Target, a DUF493 domain-containing protein from Flavobacteriales: MEEFEGLKVQLEQTDFPQVYFFKFIVPNKNDNVARVSALYSSDTQVQMKPSSSGKFISMSAKQVMLSADEIISIYKKASAIEGIISL

Starting nanobody binder, numbered sequentially along the chain: QVQLVETGGGSVQAGDSLTLSCAASERLDSLAAVGWYRQVPGKEREPVAALYVGGGITNYADSVEGRFTISRDNAKNTMYLRMSSLKPEDTAVYYCAAIYQISDDDLYAYWGQGTQVTVSS

Backbone model:
């Protein structure tokens, strides 16, 4: 069963194009900030907020998305990052 | 104020190729994305191809991947959809879209009037 099937069904019931809100939490190590930032178009503004302990970074972005499958593709690519939490 | 005009549609046989053009009435600076959508009567409009301007990222619907190519010629203010290996299932009205992100939460999209593509078996 596809990992993101429920989200895809929900997204397909919304209109496109749309501005979509992505929020990820990554461990504060290696190139995780760069890896998440690379998921987006180069002109997308990424907001970052470290956790109080500094061990994690919350990363938020709002980007125009033209289809549900493209949103799902971003989640699939993000899932390759060890320790990521997709919100 | 911006107008998009699609051309290049028509009736062809399965296996043929077509290139759709989408000409803008004026320069399209600071676009977030360009896209092609299609609609069969009685069904919802579906995405076909996307070009995200920052970084030149392209994406395609599974049903057209490997057969269709989206591109843009900034000097001509024109977006293209090159369609090869056409199938009867590709029959639809094709719409181009030029999309701006006008704020963190809002977009504005200019749409063309649509061009019919009909593919006979």
């Amino acid at each position: 069963m596809e990992e993101f099937e429920g989200l895809k069904v929900q997204l397909e019931q919304t209109d496109f194009p749309q501005v979509y809100f992505f929020k990820f939490i990554v461990p504060n190590k290696n190139d995780n900030v760069a890896r998440v930032s690379a998921l987006y178009s180069s002109d997308t503004q990424v907001q970052m907020k470290p956790s109080s302990s500094g061990k994690f970074i919350s990363m938020s972005a709002k980007q125009v998305m033209l289809s549900a499958d493209e949103i799902i593709s971003i989640y699939k690519k993000a899932s390759a990052i060890e320790g990521i939490i997709s919100l | 104020q911006v107008q998009l005009v699609e051309t290049g549609g028509g009736s062809v046989q399965a296996g043929d190729s077509l290139t759709l053009s989408c000409a803008a009435s004026e320069r399209l600076d600071s676009l977030a994305a360009v896209g092609w959508y299609r609609q069969v009567p009685g069904k919802e409009r579906e995405p076909v191809a996307a070009l995200y301007v920052g970084g030149g990222i392209t994406n395609y619907a599974d049903s057209v991947e490997g057969r269709f190519t989206i591109s843009r010629d900034n000097a001509k203010n024109t977006m293209y959809l090159r369609m090869s290996s056409l199938k009867p299932e590709d029959t639809a009205v094709y719409y181009c879209a030029a999309i701006y992100q006008i704020s963190d939460d809002d977009l504005y999209a200019y749409w063309g009037q649509g061009t019919q593509v009909t593919v006979s078996s």

Nothing here has been assayed: every structure and every effect on binding is a model's prediction.

## Design 1

Q: Do the binder mutations Y52→R and D105→S loosen its hold on the target?

A: Yes, the predicted hold is far weaker, with no reliable pose. In the starting binder, Y52 in CDR2 packs against target M65, L66 and E70, hydrogen-bonding to E70 and the L66 backbone. D105 in CDR3 forms a salt bridge with target K62. Disturbing both sites together may cost too much. The start remains the incumbent, the best design so far.

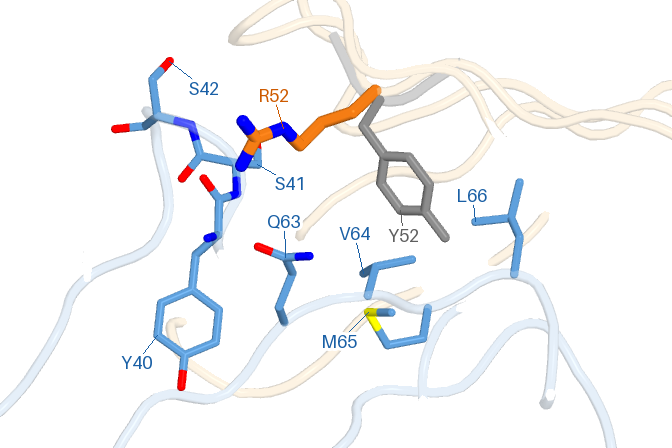
Y52→R overlaid near target V64, M65 and L66, with the old side chain gray, the new one orange and target residues blue. Here and below, any dashes link polar atoms that lie close in one sampled model; some don't hold up in repeat predictions, and the text doesn't count them.

## Design 2

Q: Quick check on G35→E, A50→G, Y52→N and G54→P: gain, loss, or wash?

A: A large predicted loss, leaving no trustworthy pose. A50 and Y52 both rest on target L66, so shrinking them plausibly uncovers that leucine, while E35 brings charge near it. Proline also lacks a backbone NH, which could disrupt G54's hydrogen bond to target S41.

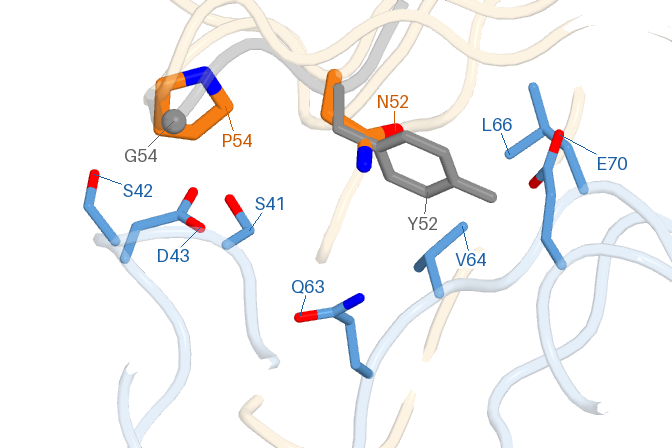
Y52→N and G54→P overlaid near target S41, L66 and E70.

## Design 3

Q: Does the Y52→R, G55→D, Y100→R variant weaken or strengthen the association?

A: It strengthens it in the model and becomes the incumbent. R52 trades tyrosine's hydrogen bonds for a salt bridge with target E70 and a bond to the V64 backbone, while packing on V64 and L66. G55's backbone bond to target S42 gives way to D55 bonding and packing with S41. Position 100 makes no steady contact either way.

Binder Y37 switches its hydrogen bond from the backbone of target L66 to that of F16. Binder N59 gains target L66 and S67, while binder A32 and A33 lose packing. Arginine's long, positively tipped chain seems suited to this patch, though design 1 shows that context matters.

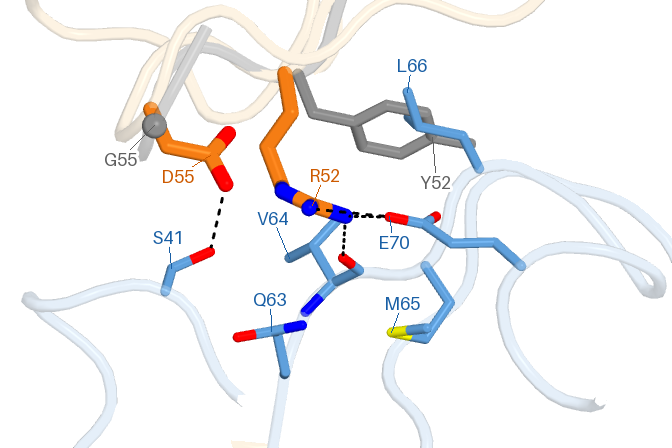
Y52→R and G55→D overlaid near target S41, V64 and E70.

## Design 4

Q: Do D55→V, T58→M, Q101→F and L107→M compromise binding?

A: Yes, predicted binding suffers badly, and no pose is dependable. Valine cannot supply D55's side-chain bond to target S41, and methionine may fit less well where L107, in CDR3, covers target P17, Q18, V19 and V64. T58 and Q101 only graze the target.

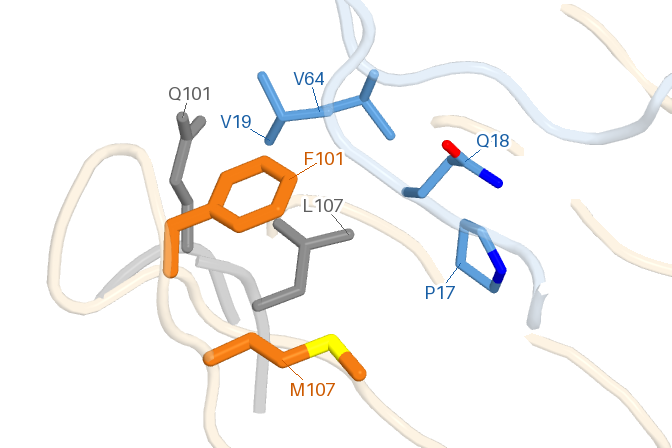
L107→M and Q101→F overlaid near target P17, V19 and V64.

## Design 5

Q: Do R52→K, G54→P and I57→F reduce the binder's grip?

A: Yes, the modelled grip is greatly reduced. K52 keeps the target E70 salt bridge and V64 backbone bond but stops packing on V64, and binder D55 stops packing on target S41. P54 and F57 turn glancing contacts into packing on target D43 and E70. Nonpolar rings may be poor partners for these acidic residues.

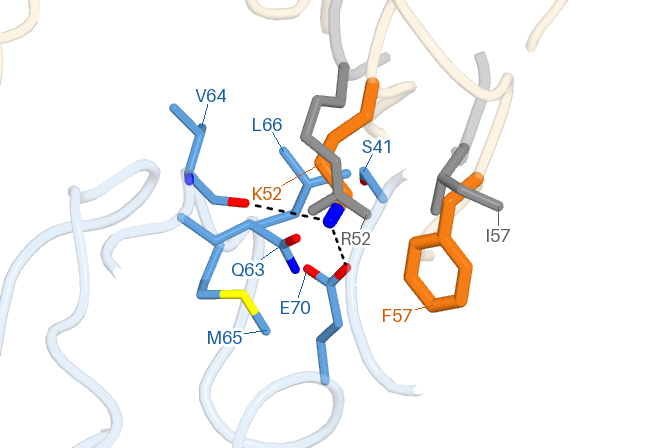
R52→K and I57→F near target V64, L66 and E70.

## Design 6

Q: D55→L, N59→S and D105→F together: gain, loss, or wash?

A: A large computed loss, without a credible pose. Leucine and phenylalanine cannot replace the aspartates' polar links to target S41 and K62. Serine may be too short to reach target L66 and S67 as N59 does.

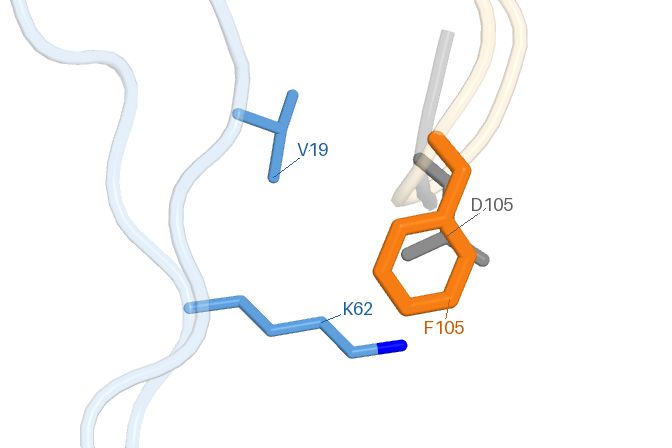
D105→F overlaid near target V19 and K62.

## Design 7

Q: Does the A32→M, I57→V, Q101→R variant weaken or strengthen the association?

A: It is predicted to weaken it. M32 in CDR1 and R101 in CDR3 go from light contact to packing on target V64 and V19 respectively, while position 57 still skims target L66 and E70. Binder R52, however, loses its packing on V64, so the added bulk may displace a more useful contact.

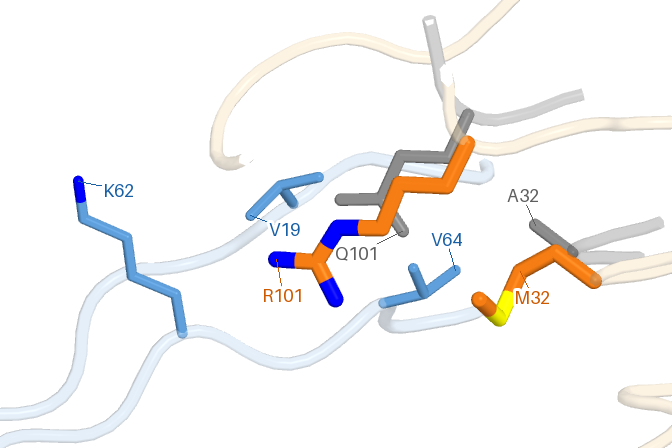
Q101→R and A32→M near target V19, K62 and V64.

## Design 8

Q: Do I57→V and D106→S compromise binding?

A: They don't; predicted binding strengthens, making this the incumbent. Before and after, position 57 only brushes target L66 and E70, and position 106 only brushes V19. The contacts do not explain the gain, and neither mutation is tested alone.

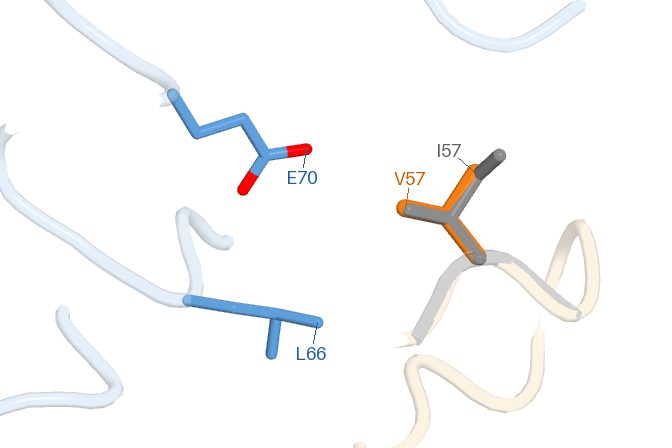
I57→V near target L66 and E70.

## Design 9

Q: Do R52→M and D105→W loosen the hold?

A: Yes, the expected hold is far weaker, and the model finds no convincing pose. Both replacements are uncharged, so neither can keep the salt bridges with target E70 and K62. Methionine also lacks a side-chain donor for the target V64 backbone.

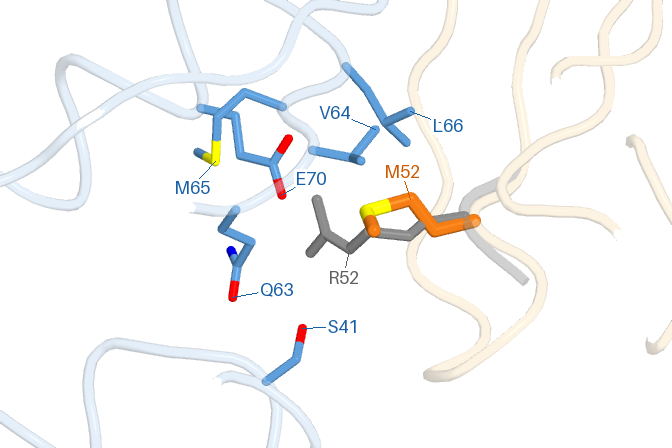
R52→M overlaid near target V64, L66 and E70.

## Design 10

Q: Quick check on L31→F, D104→S and D105→S: gain, loss, or wash?

A: A predicted loss. Both CDR3 aspartates form salt bridges with target K62 in the incumbent. Now S104 offers just a hydrogen bond, and S105 only grazes target V19 and K62. Position 31 has no steady contact as either residue. Leaving the lysine without an acidic partner is the likely cost.

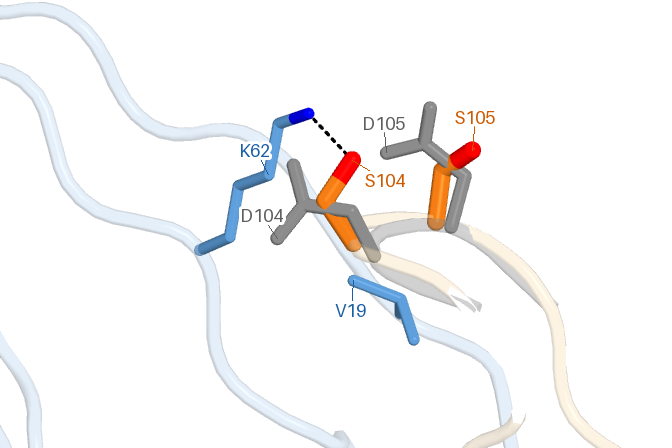
D104→S and D105→S near target V19 and K62.

## Design 11

Q: Does the D55→Y, D105→G, S106→N variant weaken or strengthen the association?

A: It weakens it sharply in the model, with no reliable pose. Tyrosine may be too large where D55 bonds to target S41, and glycine removes a salt bridge to target K62 while probably loosening CDR3. S106 has only marginal contact with target V19 to lose.

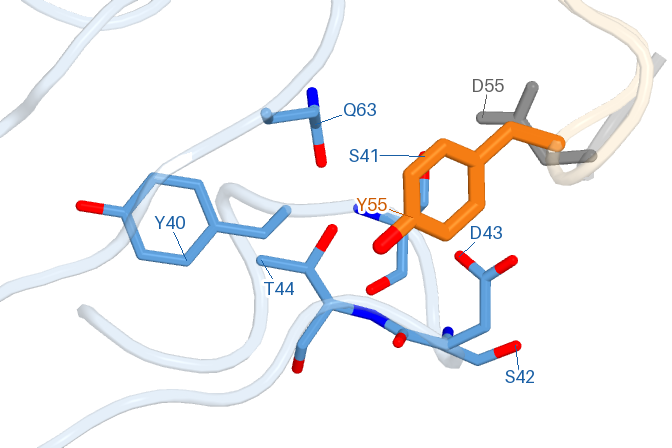
D55→Y overlaid near target S41, S42 and D43.

## Design 12

Q: Do R52→H, T58→A and D105→L compromise binding?

A: Yes, predicted binding is severely compromised, and the pose shifts. H52 hydrogen-bonds to target S41 and E70 and packs on Q63 and E70, but gives up arginine's salt bridge and its V64 and L66 contacts. L105 merely packs on target K62, and A58 loses a faint touch on L66.

Binder A32, A33 and Y37 revert to their starting contacts, while D55 loses its bond to target S41 and N59 its packing on L66. Shorter, mostly neutral histidine may be unable to sustain the incumbent's arrangement.

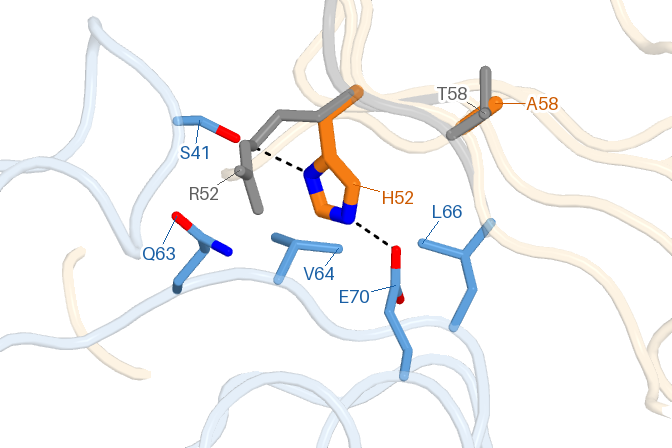
R52→H and T58→A overlaid near target S41, L66 and E70.

## Design 13

Q: Do L51→W, G54→H and D55→N reduce the binder's grip?

A: Yes, the computed grip is much reduced, and the pose is uncertain. L51 and G54 lie just within reach of target L66 and D43 respectively, and large rings there may distort CDR2. Asparagine could in principle keep D55's bond to target S41, so its own effect is unclear.

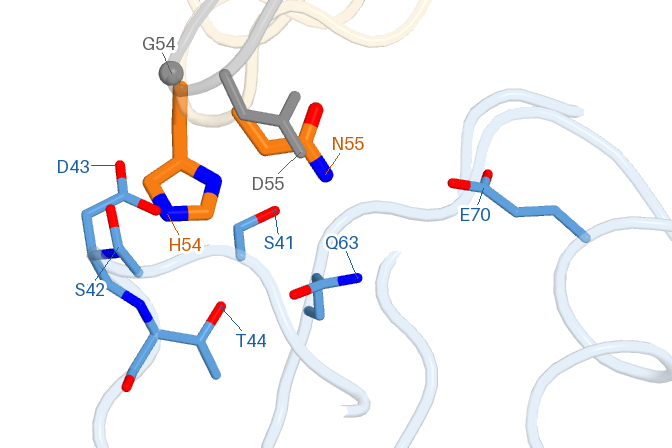
G54→H and D55→N overlaid near target S41, S42 and D43.

## Design 14

Q: A32→D, D104→V and L107→I together: gain, loss, or wash?

A: A large predicted loss, with no dependable pose. D32 puts charge near hydrophobic target V64, and V104 removes a salt bridge to target K62. Isoleucine branches closer to the backbone than leucine and may fit target P17, Q18, V19 and V64 less well.

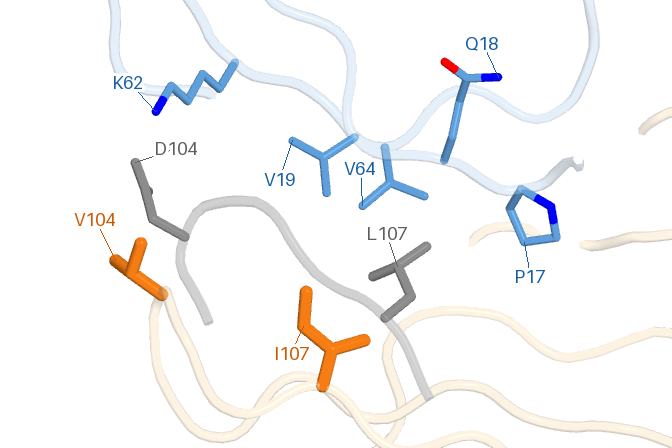
L107→I and D104→V overlaid near target P17, V19 and K62.

## Design 15

Q: Does the G54→A, I99→F, Q101→L, D105→S variant weaken or strengthen the association?

A: It strengthens it in the model and takes over as incumbent. F99 packs on target P17 as isoleucine did, and binder A33 now joins it. Aromatic rings often sit well against proline, which may contribute. A54 still skims target D43, while L101 keeps a light touch on target V19 but leaves V64.

S105 gives up its salt bridge to target K62, but D104 remains, unlike in design 10. One acidic partner appears sufficient.

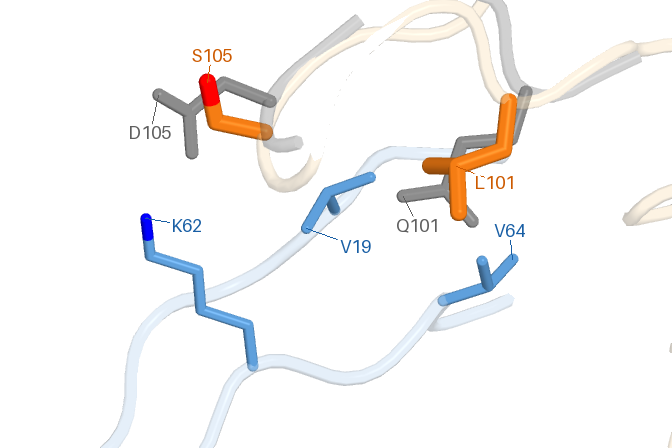
D105→S and Q101→L near target V19, K62 and V64.

## Design 16

Q: Do L51→F, S105→T and L107→E compromise binding?

A: Yes, expected binding falls steeply, and no pose is trustworthy. The likeliest cause is glutamate bringing charge to the largely nonpolar target patch of P17, Q18, V19 and V64 that L107 covers. L51 and S105 contact the target only lightly, though their replacements could also contribute.

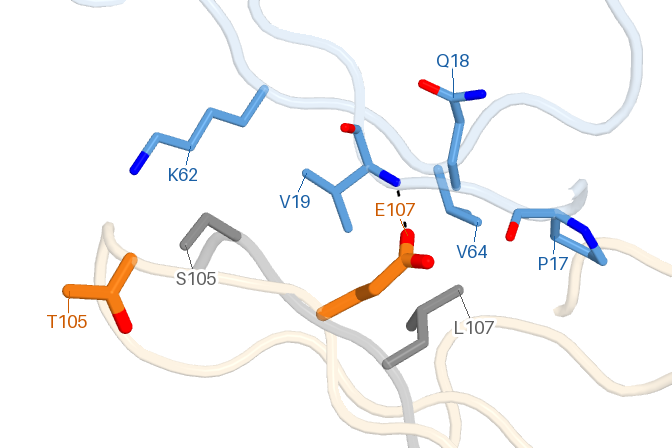
L107→E and S105→T overlaid near target P17, V19 and V64.

## Design 17

Q: Do R52→K, N59→Y, L101→I and S106→T loosen the hold?

A: Yes, the predicted hold is weaker. K52 retains arginine's contacts, and position 106 still grazes target V19. I101 gains packing on target V64, as does binder A50 on L66. Y59 packs on target L66 and S67 but loses asparagine's hydrogen bond to S67. That bond, or arginine's broader bonding tip, may outweigh the extra packing.

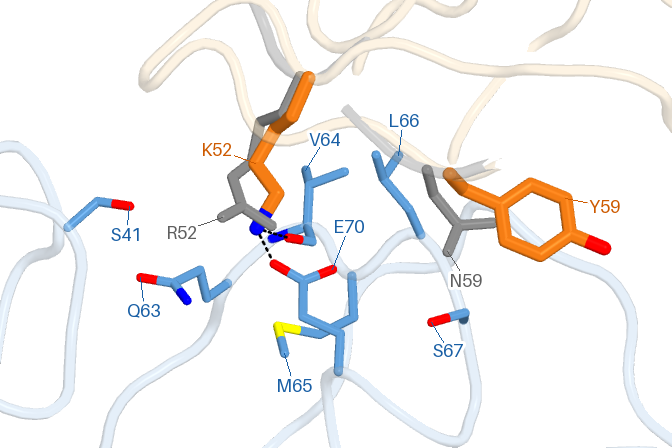
R52→K and N59→Y near target L66, S67 and E70.

## What the predictions favor

Design 15 is the best overall, with a confidently modelled interface and predicted binding far better than the start's. It carries the mutations of designs 3, 8 and 15.

Final binder: QVQLVETGGGSVQAGDSLTLSCAASERLDSLAAVGWYRQVPGKEREPVAALRVADGVTNYADSVEGRFTISRDNAKNTMYLRMSSLKPEDTAVYYCAAFRLISDSSLYAYWGQGTQVTVSS

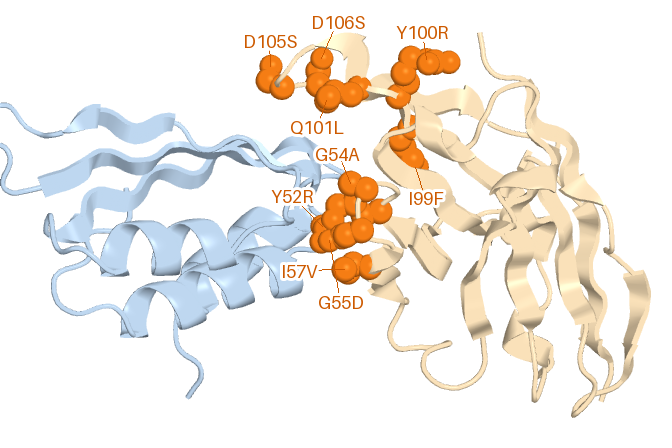
The final complex, with the target pale blue, the binder pale orange and side chains that differ from the start as orange spheres.

Because mutations always come in groups, each preference is an inference. In CDR2, the predictions favor arginine at 52 to span target V64, L66 and E70, aspartate at 55 to bond with S41, and asparagine at 59 for L66 and S67. In CDR3, they favor leucine at 107 over target P17, Q18, V19 and V64, a hydrophobic residue such as phenylalanine at 99 against P17, and an acid at 104 for K62, with serine tolerated at 105. Binder A33 also packs on target P17, and framework Y37 bonds to the target F16 backbone.

They disfavor rings at binder position 54, charge at 107, leaving target K62 without an acidic partner, and trading the polar links at 52, 55 and 59 for extra packing.